# Reading an Antibody Interface on a STAS-like Domain, One Substitution at a Time

A lysine gives this site its character. It rises from a helix between greasy neighbours, so a binder can meet its charge with an acid and its long carbon chain with something flat and oily. The starting antibody Fv does both.

The target is the STAS-like domain-containing protein from Limosilactobacillus, possibly one domain of a longer chain. Every structure and every outcome here is computed; nothing has been measured, and whether any of these designs really binds is unknown.

Target: MKKIIVKDLIKSDSATSPEKAEPLYNALVESVNNEEKVSVDFSNLVTITTAFFNSSIGKLYSTYSADTLNKFIKLDGKTLTTLQFDKLKLVMQNAKSKLSENDIQEEID

Starting design: VH: EVQLEESGGGLVTPGGSLRLSCAASGYYFGLFDKSWVRQTPEKRLEWVAFISFDGESKSYPDTVKGRFTISRDDAKNTLYLQMSSLQSEDTAMYYCTREDKFLIDYWGRGTTLTVSS VL: QAVVTQESALTTSPGETVTLTCRSSTGAVTDAHYANWVQEKPDHLFTGLIGATNRRAAGVPVRFSGSLIGGKAALTITGAQTEDEAIYFCALLLNGRWVFGGGTKLTVL

Predicted structure:
């Protein structure tokens, strides 16, 4: 299984912005489109923000189902602190809620 | 939409073995703790197995310890319960559940296990 | 051996406020017991309502609230509706194990 070390990929221990998230997002899109399994290692990051998670992981829900992401992307949660883990879970839940709300809105309109 | 669907239940004689499966969909499976809960014919709910999101922590009540094994395959969105040395007291409807930081939020529809001679 | 005890049955009317309680044989219920409330409707339809004493699951109506009252966990339904007729189970985390109560049958007349 291919492994992405986020610190190495973004060349920083501060995963703080959408711009820094773009290399991770692009790598994950490439892996899913090629049907290649990948794990994501968050070790040794001093800071990870909700904006980073939204732009790297949450954004994937605009293109892929949860089942597809489960099949190819392993987010190694044990490499996150408790606080960072909670941020990731909220981002994943909010990304799905936004899609669901859009579907409801389109149906009403 | 979060969905949990159990399967693999059936009729087994005492001492037998059976594996239950729980297919999950609609959420990112690998970030959630999972449990199996059963409802007896007397309508009592009993917790029977727990597995942490990373699969490194598992626990069981004494009534099933050594006979039941919980496992997960996150790439397949599937939770398992391997049961052996089954007894009549194990007759129940078995439910797969999702936990989010001590909130048991989603339940499947259940699969029936009957242990009888 | 811990026993979790609930009222066997309660009756209420639409628009009324009703409170279900959940008591532990081991002593007072606290936030460290992470009280959960689960609704069962026919046929075997289980829905998690509340966990960690007062944390509402996503999509659960705000009329359902959880609290601690007098050393017991409590589920309050403010303005009960006919569709709230169901069996309600509580669960407490006692010594690392979920222990379920016997359930309360709520009738809404």
């Amino acid at each position: 299984m291919k492994k992405i070390i986020v610190k190495d990929l973004i060349k920083s221990d501060s995963a703080t912005s959408p711009e820094k998230a773009e290399p991770l997002y692009n790598a994950l899109v490439e892996s899913v489109n090629n049907e290649e399994k990948v794990s994501v290692d968050f070790s040794n990051l001093v800071t990870i923000t909700t904006a980073f998670f939204n732009s790297s992981i949450g954004k994937l829900y605009s293109t892929y189902s949860a089942d597809t992401l489960n099949k190819f992307i392993k987010l190694d949660g044990k490499t996150l602190t408790t606080l960072q883990f909670d941020k990731l879970k909220l981002v994943m839940q909010n990304a799905k809620s936004k899609l669901s709300e859009n579907d409801i809105q389109e149906e009403i309109d | 939409e979060v969905q949990l669907e159990e399967s693999g239940g059936g009729l087994v004689t005492p001492g037998g073995s059976l594996r239950l499966s729980c297919a999950a969909s609609g959420y990112y499976f690998g970030l959630f703790d999972k449990s199996w809960v059963r409802q007896t014919p007397e309508k009592r709910l009993e917790w029977v197995a727990f597995i942490s999101f990373d699969g490194e922590s598992k626990s069981y009540p004494d009534t099933v310890k050594g006979r039941f094994t919980i496992s997960r395959d996150d790439a397949k969105n599937t939770l398992y319960l391997q049961m052996s040395s089954l007894q009549s007291e194990d007759t129940a409807m078995y439910y797969c559940t999702r936990e989010d930081k001590f909130l048991i939020d989603y339940w499947g529809r259940g699969t029936t296990l009957t242990v009888s001679s | 051996q811990a026993v979790v005890t609930q009222e066997s049955a309660l009756t209420t009317s639409p628009g009324e406020t009703v409170t279900l309680t959940c008591r532990s044989s081991t002593g007072a219920v606290t936030d460290a017991h992470y009280a959960n409330w689960v609704q069962e409707k026919p046929d075997h339809l289980f829905t998690g309502l509340i966990g960690a004493t007062n944390r509402r699951a996503a999509g659960v109506p705000v009329r359902f609230s959880g609290s601690l009252i007098g050393g017991k966990a409590a589920l309050t339904i403010t303005g009960a509706q006919t569709e709230d007729e169901a069996i309600y189970f509580c669960a407490l985390l006692l010594n690392g194990r979920w222990v379920f109560g016997g359930g309360t049958k709520l009738t809404v007349l």

HC and LC mark the binder's heavy and light chains, numbered sequentially along each chain shown. The lysine is the target's K89. In the starting model, HC D100 forms a salt bridge with it, while HC L31 and F32 lie against it. Nearby, CDR-H1 runs along the target's N70 to L75, and HC F53 covers G77 and F85. Each candidate below is compared with the incumbent, the best design so far.

## 1. HC Y28 and LC R55

Q: The first candidate joins HC Y28→F + LC R55→K. In CDR-H1, Y28 packs on the target's N70, L75 and M92, and its side chain hydrogen-bonds to the backbone of I73 and L75. LC R55, in CDR-L2, has no steady contact. What happens without the tyrosine's hydroxyl and with a different basic residue in the light chain?

A: Predicted affinity falls sharply, and the starting design remains the incumbent. The model finds no dependable placement, so there are no new contacts to read. Losing the hydroxyl's hydrogen bonds may contribute, but the pair cannot be separated here.

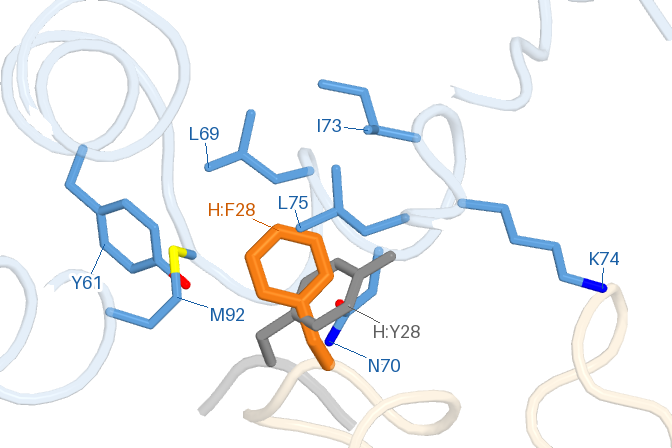
Close-up of HC Y28→F with the target's Y61, L69, N70, I73, K74, L75 and M92; the old side chain is gray, the new one orange and the target blue. These views use one predicted model apiece and draw its polar contacts as dashes; the text counts only contacts that most of the models share.

## 2. HC F29

Q: HC F29→M changes the next CDR-H1 residue. F29 uses its backbone to hydrogen-bond to the target's N70, while its ring has no notable packing. Does a flexible, unbranched side chain suit this spot?

A: Predicted affinity rises by a large margin, and this candidate becomes the incumbent. M29 keeps the backbone hydrogen bond and now also packs on N70. Nearby, Y28 gains contact with L69, and L31 with M92. Methionine's flexibility probably lets it settle where the rigid ring did not.

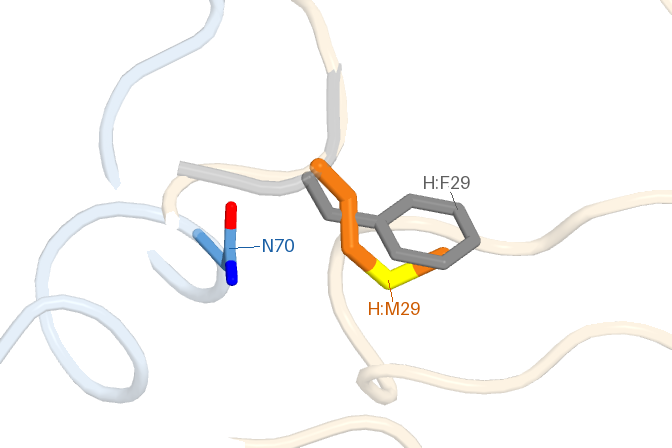
Close-up of HC F29→M with the target's N70.

## 3. HC G26 and F32

Q: Next comes HC G26→Y + F32→Q, both in CDR-H1. G26 hydrogen-bonds through its backbone to the target's D67, and F32 lies on K89. Can this loop take a large ring at one position and an amide at the other?

A: Predicted affinity falls steeply, so the incumbent with M29 stays. No trustworthy pose emerges. Tyrosine's bulk may be hard to fit where glycine was, but either substitution could be responsible.

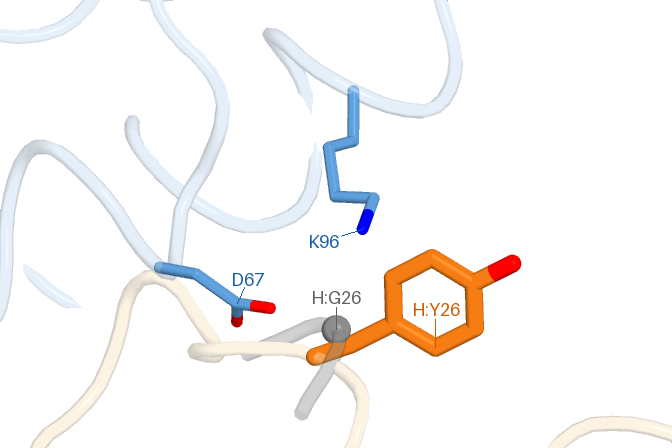
Close-up of HC G26→Y, laid onto the earlier design's pose, with the target's D67 and K96.

## 4. HC M29

Q: HC M29→Q keeps a long, flexible side chain but makes its end polar. M29 packs on the target's N70 and hydrogen-bonds to it through the backbone. Is length enough?

A: It appears not: predicted affinity drops heavily, and the incumbent holds. Q29 has no steady contact. G26's backbone bond moves from D67 to N70, Y27 trades its backbone bond to N70 for packing on M92, and Y28 gains a hydrogen bond to N70 but leaves L69. The likely difference is polarity, since this candidate changes nothing else.

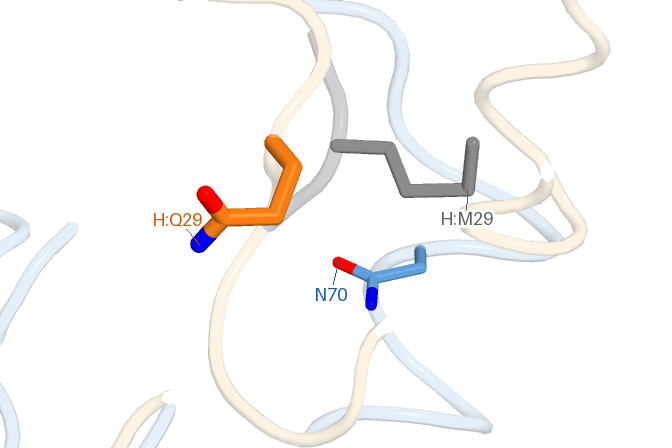
Close-up of HC M29→Q with the target's N70.

## 5. HC G26 and F32 again

Q: HC G26→A + F32→Y is a gentler pairing, adding one methyl group and one hydroxyl. G26 still bonds to the target's D67 through its backbone, and F32 still packs on K89. Are small changes tolerated?

A: Predicted affinity again falls far, leaving the incumbent in place. Y32 keeps its packing on K89, but A26 loses the D67 bond and only grazes K96. The backbone bonds from Y27 and M29 to N70 vanish, as does Y28's contact with L69, while F53 picks up K78. The loop's hold on N70 weakens, though the pair leaves the cause open.

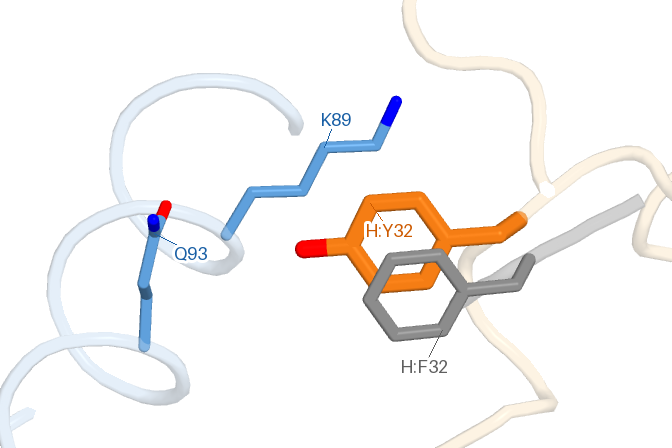
Close-up of HC F32→Y with the target's K89 and Q93.

## 6. HC F32

Q: HC F32→Q now appears without a partner. The phenylalanine rests on the target's K89. Can an amide replace that ring?

A: Predicted affinity falls, though less drastically than in the paired candidates, and the incumbent stands. Q32 makes only slight contact with K89, and M29 no longer packs on N70. A plausible reason is that glutamine offers less nonpolar surface to the lysine's carbon chain.

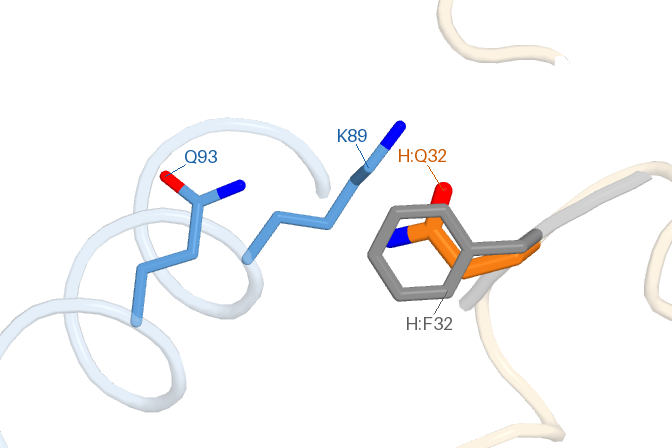
Close-up of HC F32→Q with the target's K89 and Q93.

## 7. HC G30 and E56

Q: HC G30→D + E56→N puts an acid into CDR-H1 and takes one from CDR-H2. G30 sits lightly near the target's N70, while E56 forms a salt bridge with K78. How does the exchange fare?

A: Poorly: predicted affinity falls by a wide margin, and the incumbent is unchanged. The complex has no reliable pose. Asparagine carries no charge to pair with K78, which may matter, but the effect of D30 cannot be told apart from it.

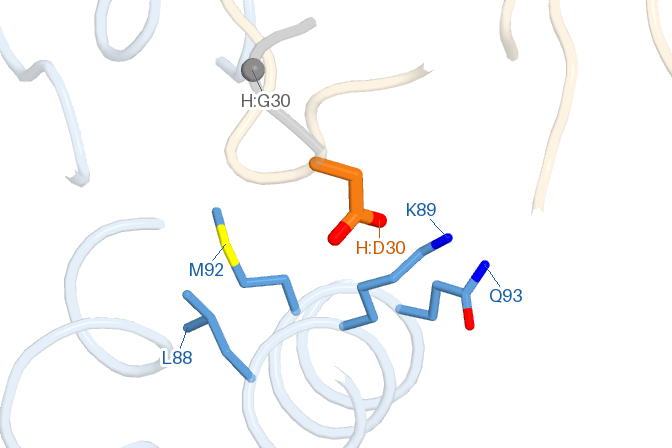
Close-up of HC G30→D, laid onto the earlier design's pose, with the target's L88, K89, M92 and Q93.

## 8. HC G26 and F53

Q: HC G26→Y + F53→S enlarges one residue and shrinks another. G26 holds the target's D67 by a backbone hydrogen bond, and F53, in CDR-H2, packs on G77 and F85. What does the trade do?

A: Predicted affinity plunges, and the incumbent remains. With no dependable model, the new contacts are unknown. Serine is too small and polar to replace the phenylalanine's packing, a likely but unproven factor beside Y26.

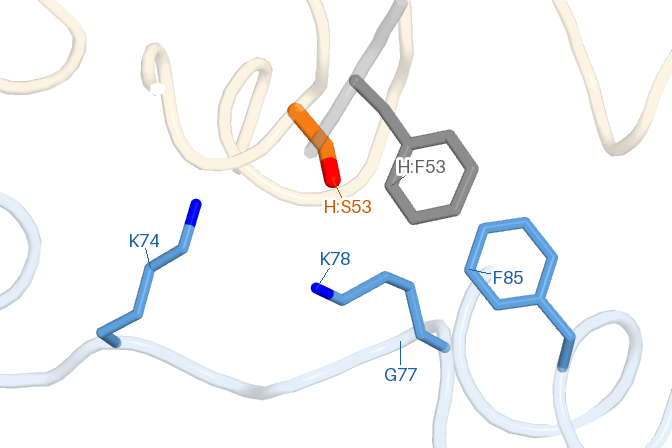
Close-up of HC F53→S with the target's K74, G77, K78 and F85.

## 9. HC M29 and F53

Q: HC M29→F + F53→L restores the starting residue at 29 and swaps a ring for a branched chain at 53. M29 packs on and bonds to the target's N70; F53 covers G77 and F85. Does the combination hold?

A: No. Predicted affinity falls far below that of the incumbent, which is kept, and no clear pose results. F29 was already much less favoured than M29 on its own, so the loss says little about L53.

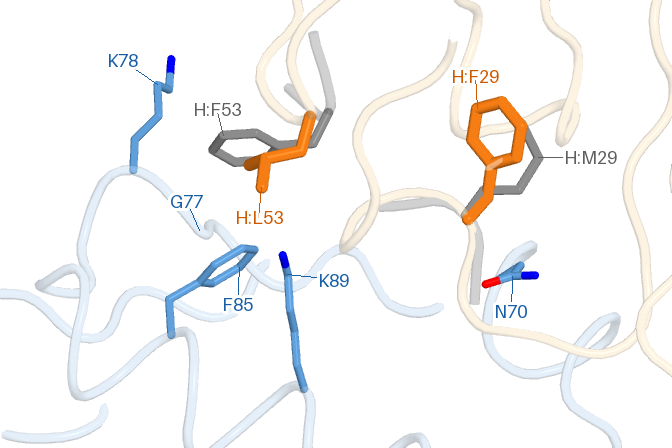
Close-up of HC F53→L and M29→F with the target's N70, G77, K78, F85 and K89.

## 10. HC G26 and L31

Q: HC G26→S + L31→F makes two further changes in CDR-H1. G26 bonds to the target's D67 through its backbone, and L31 nestles among F85, L88, K89 and M92. Can this greasy pocket accept a ring?

A: Predicted affinity falls greatly, and the incumbent stays. The pose is too uncertain to show where F31 goes. Its larger, stiffer side chain may fit poorly, but S26 may share the blame.

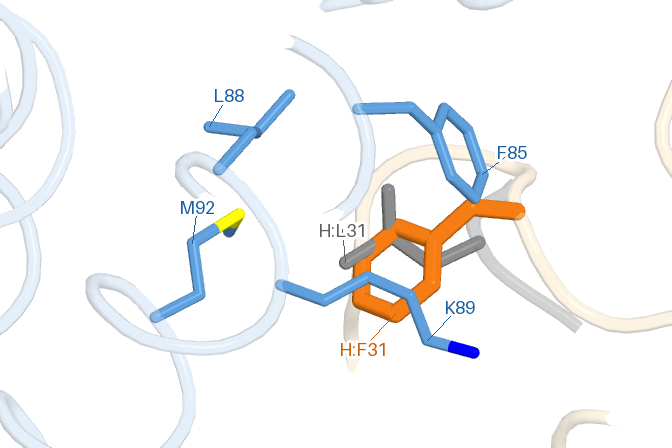
Close-up of HC L31→F, laid onto the earlier design's pose, with the target's F85, L88, K89 and M92.

## 11. HC F32 and F53

Q: HC F32→H + F53→W exchanges two aromatic residues for two others. F32 packs on the target's K89, and F53 on G77 and F85. Is aromatic character alone sufficient?

A: Predicted affinity falls, but not as severely as in many of the pairs, and the incumbent survives. W53 keeps both contacts and adds K78, which D54 also reaches. H32, however, only skims K89 and Q93, and M29 loses its packing on N70. Histidine's smaller, more polar ring may cover the lysine less well, although W53 is not cleared.

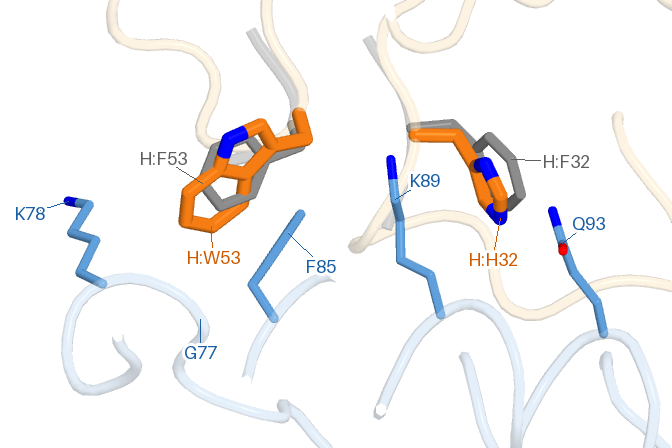
Close-up of HC F53→W and F32→H with the target's G77, K78, F85, K89 and Q93.

## 12. HC L31 and F53

Q: HC L31→G + F53→S strips down two nonpolar side chains. L31 touches the target's F85, L88, K89 and M92; F53 touches G77 and F85. How much does the interface depend on them?

A: Together, apparently a great deal: predicted affinity collapses, the pose becomes unreliable, and the incumbent carries on. Both substitutions remove nonpolar surface facing F85, a reasonable explanation for the pair but not for either one alone.

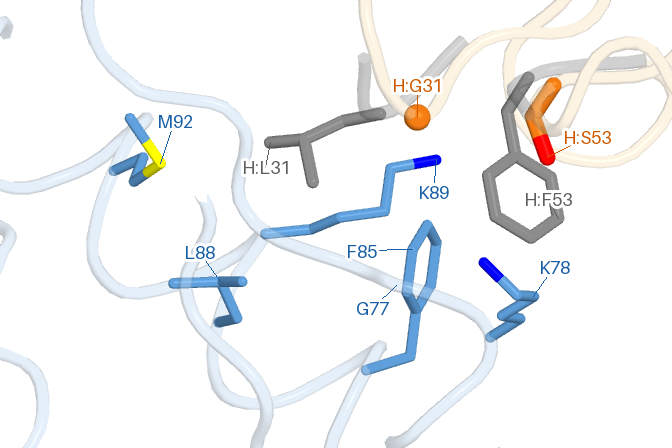
Close-up of HC L31→G and F53→S, laid onto the earlier design's pose, with the target's G77, K78, F85, L88, K89 and M92.

## 13. HC E56 and F102

Q: HC E56→D + F102→Y shortens an acid in CDR-H2 and adds a hydroxyl in CDR-H3. E56 forms a salt bridge with the target's K78, while F102 has no steady contact. Does either detail matter?

A: Predicted affinity rises clearly, and this candidate becomes the incumbent, carrying M29, D56 and Y102. D56 retains the salt bridge to K78, and Y102 still makes no steady contact. The contacts therefore do not explain the gain.

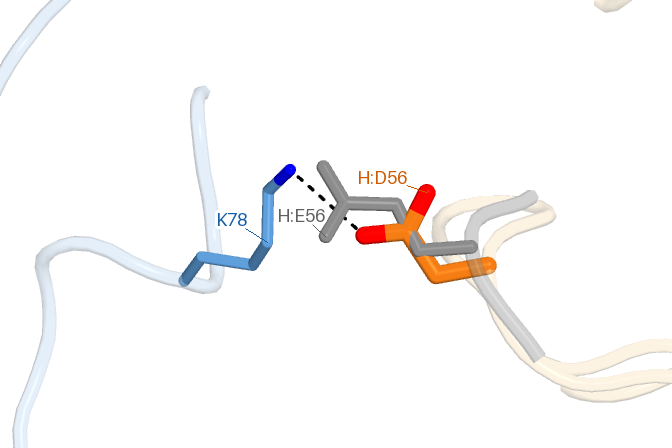
Close-up of HC E56→D with the target's K78.

## 14. HC Y28

Q: HC Y28→F returns, this time alone. Y28 packs on the target's L69, N70, L75 and M92, and its side chain hydrogen-bonds to the backbone of I73 and L75. What is the hydroxyl worth?

A: Predicted affinity falls, and the incumbent is retained. F28 keeps all the packing and even adds I73, but both side-chain hydrogen bonds are gone. N77, in the framework, also stops packing on N70. The missing hydroxyl is the likeliest reason, since the ring stays well buried against the same residues.

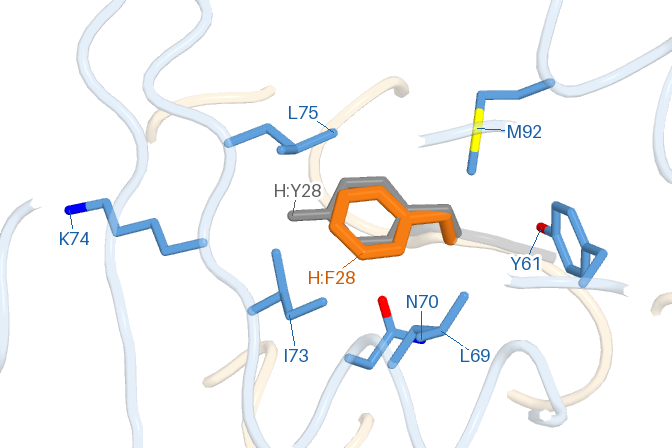
Close-up of HC Y28→F with the target's Y61, L69, N70, I73, K74, L75 and M92.

## 15. HC G26 and G30

Q: HC G26→K + G30→S replaces two glycines in CDR-H1. G26 bonds to the target's D67 through its backbone; G30 has only slight contact with N70. Could a basic residue near D67 help?

A: Predicted affinity falls heavily, so the incumbent stays. K26 comes only loosely near D67 and A66, and also near K96, whose like charge may be unwelcome. S30 brushes N70 and L75. F53 gains K78, but M29's packing on N70 and L31's backbone bond to K89 are lost. The two substitutions remain entangled.

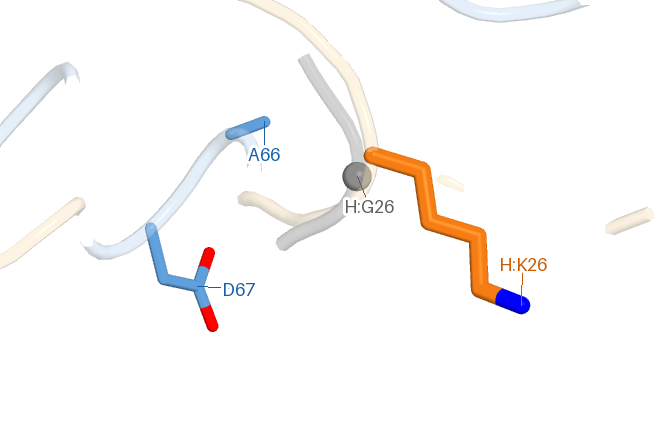
Close-up of HC G26→K with the target's A66 and D67.

## 16. HC Y28 and D54

Q: HC Y28→S + D54→E keeps a hydroxyl at 28 without the ring and lengthens an acid in CDR-H2. Y28 has its packing and hydrogen bonds around the target's L69 to L75, while D54 lies lightly near K78. Is a hydroxyl by itself enough?

A: Predicted affinity drops sharply, and the incumbent is untouched. No confident arrangement appears. Serine cannot supply tyrosine's broad packing surface, a likely contributor, though E54 is not ruled out.

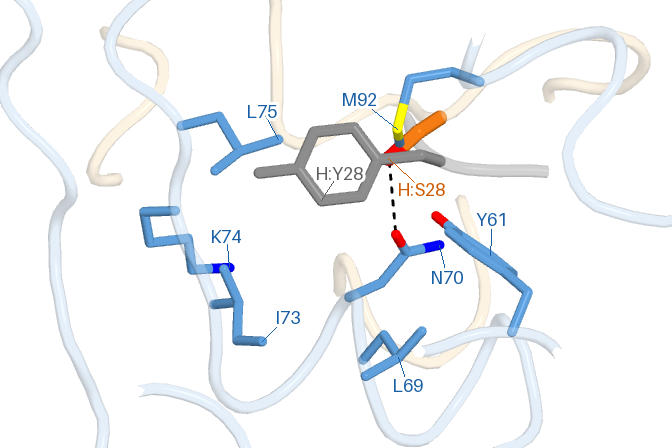
Close-up of HC Y28→S with the target's Y61, L69, N70, I73, K74, L75 and M92.

## 17. HC G26 and F53

Q: HC G26→L + F53→I places branched, nonpolar side chains at both positions. G26 makes its backbone bond to the target's D67, and F53 packs on G77 and F85. Does greasiness suffice?

A: Predicted affinity falls a long way, and the incumbent persists. The pose cannot be trusted. Isoleucine lacks the flat ring that F53 lays on the target, but L26 could equally be the problem.

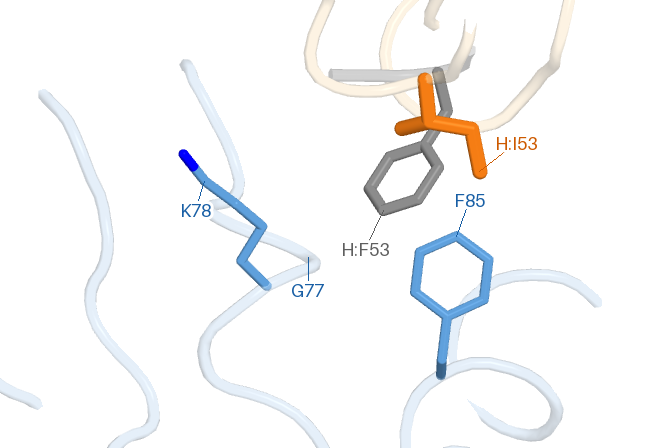
Close-up of HC F53→I, laid onto the earlier design's pose, with the target's G77, K78 and F85.

## 18. HC S57 and K101

Q: HC S57→E + K101→P adds an acid in CDR-H2 and removes a base from CDR-H3. S57 has no steady contact, whereas K101 forms a salt bridge with the target's D86. Can the interface afford to lose that pairing?

A: Predicted affinity rises clearly, and the candidate becomes the incumbent. The whole pose shifts. P101 packs on G77, K78 and F85, while E57 still has no steady contact. Y28 now hydrogen-bonds to the backbone of L69 instead of L75, G30 forms a backbone-to-backbone bond with L75, and L31 reaches L75. The backbone bonds from G26 to D67 and Y27 to N70 disappear. Proline's nonpolar packing may repay the lost salt bridge, but the shift and the second substitution blur the credit.

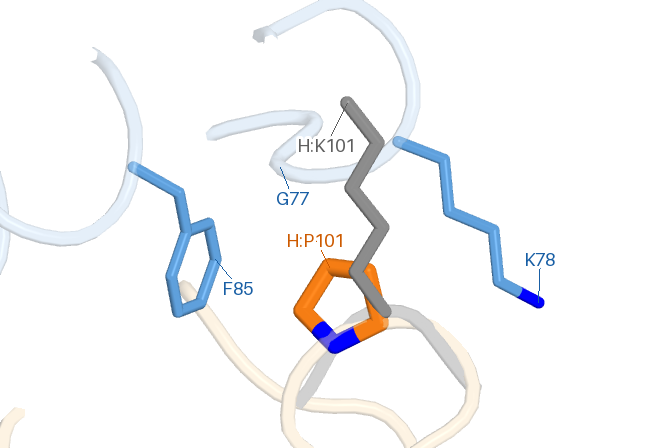
Close-up of HC K101→P, with the old binder laid onto the new pose, and the target's G77, K78 and F85.

## The best design

The last incumbent is the overall best. It carries HC F29→M, E56→D, S57→E, K101→P and F102→Y, and its predicted affinity is far above that of the starting design.

Final design: VH: EVQLEESGGGLVTPGGSLRLSCAASGYYMGLFDKSWVRQTPEKRLEWVAFISFDGDEKSYPDTVKGRFTISRDDAKNTLYLQMSSLQSEDTAMYYCTREDPYLIDYWGRGTTLTVSS VL: QAVVTQESALTTSPGETVTLTCRSSTGAVTDAHYANWVQEKPDHLFTGLIGATNRRAAGVPVRFSGSLIGGKAALTITGAQTEDEAIYFCALLLNGRWVFGGGTKLTVL

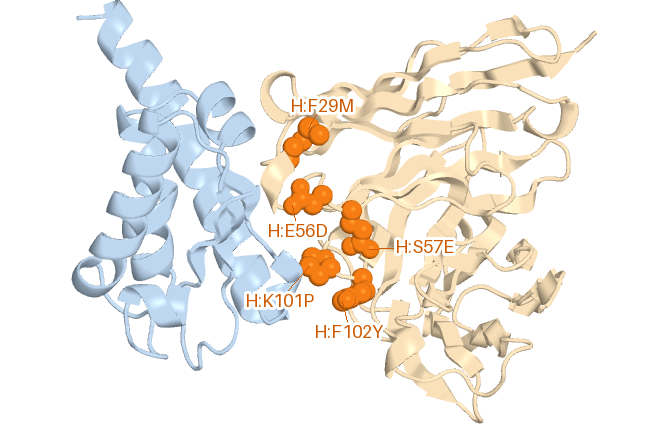
The whole final complex, with the target pale blue, the binder pale orange and the side chains that differ from the start as orange spheres.

## What this target wants from a binder

The predictions favor a tyrosine at HC 28, with a ring to pack near L69, N70, L75 and M92 and a hydroxyl to bond with the target's backbone. Phenylalanine alone is worse. At HC 29 they favor methionine: phenylalanine and glutamine each do far worse in single comparisons.

Around K89, they favor nonpolar cover plus an acid. Phenylalanine at HC 32 beats glutamine directly; histidine and tyrosine lose only in pairs. HC D100 supplies the salt bridge. Leucine at HC 31 fits the greasy surroundings, though its replacements were never tested alone.

Phenylalanine at HC 53 also looks valuable, shifting to K74, L75 and D76 in the final pose. Serine, leucine, isoleucine and tryptophan all lose there, always with a partner. The target's lysines welcome acids: in the final model, HC D33 pairs with K78 and D74 with K74. LC R55 pairs with the target's acidic D86. Proline at HC 101 adds nonpolar contact, but its benefit is not separated from that of E57, nor that of D56 from Y102.

What to avoid, on these predictions, is a polar side chain at HC 29 or 32, or the loss of either the ring or the hydroxyl at 28. Replacing G26 is also a poor bet: five different residues fail there, though never alone, and the best design does without its bond to D67. Substitutions at G30 carry the same doubt.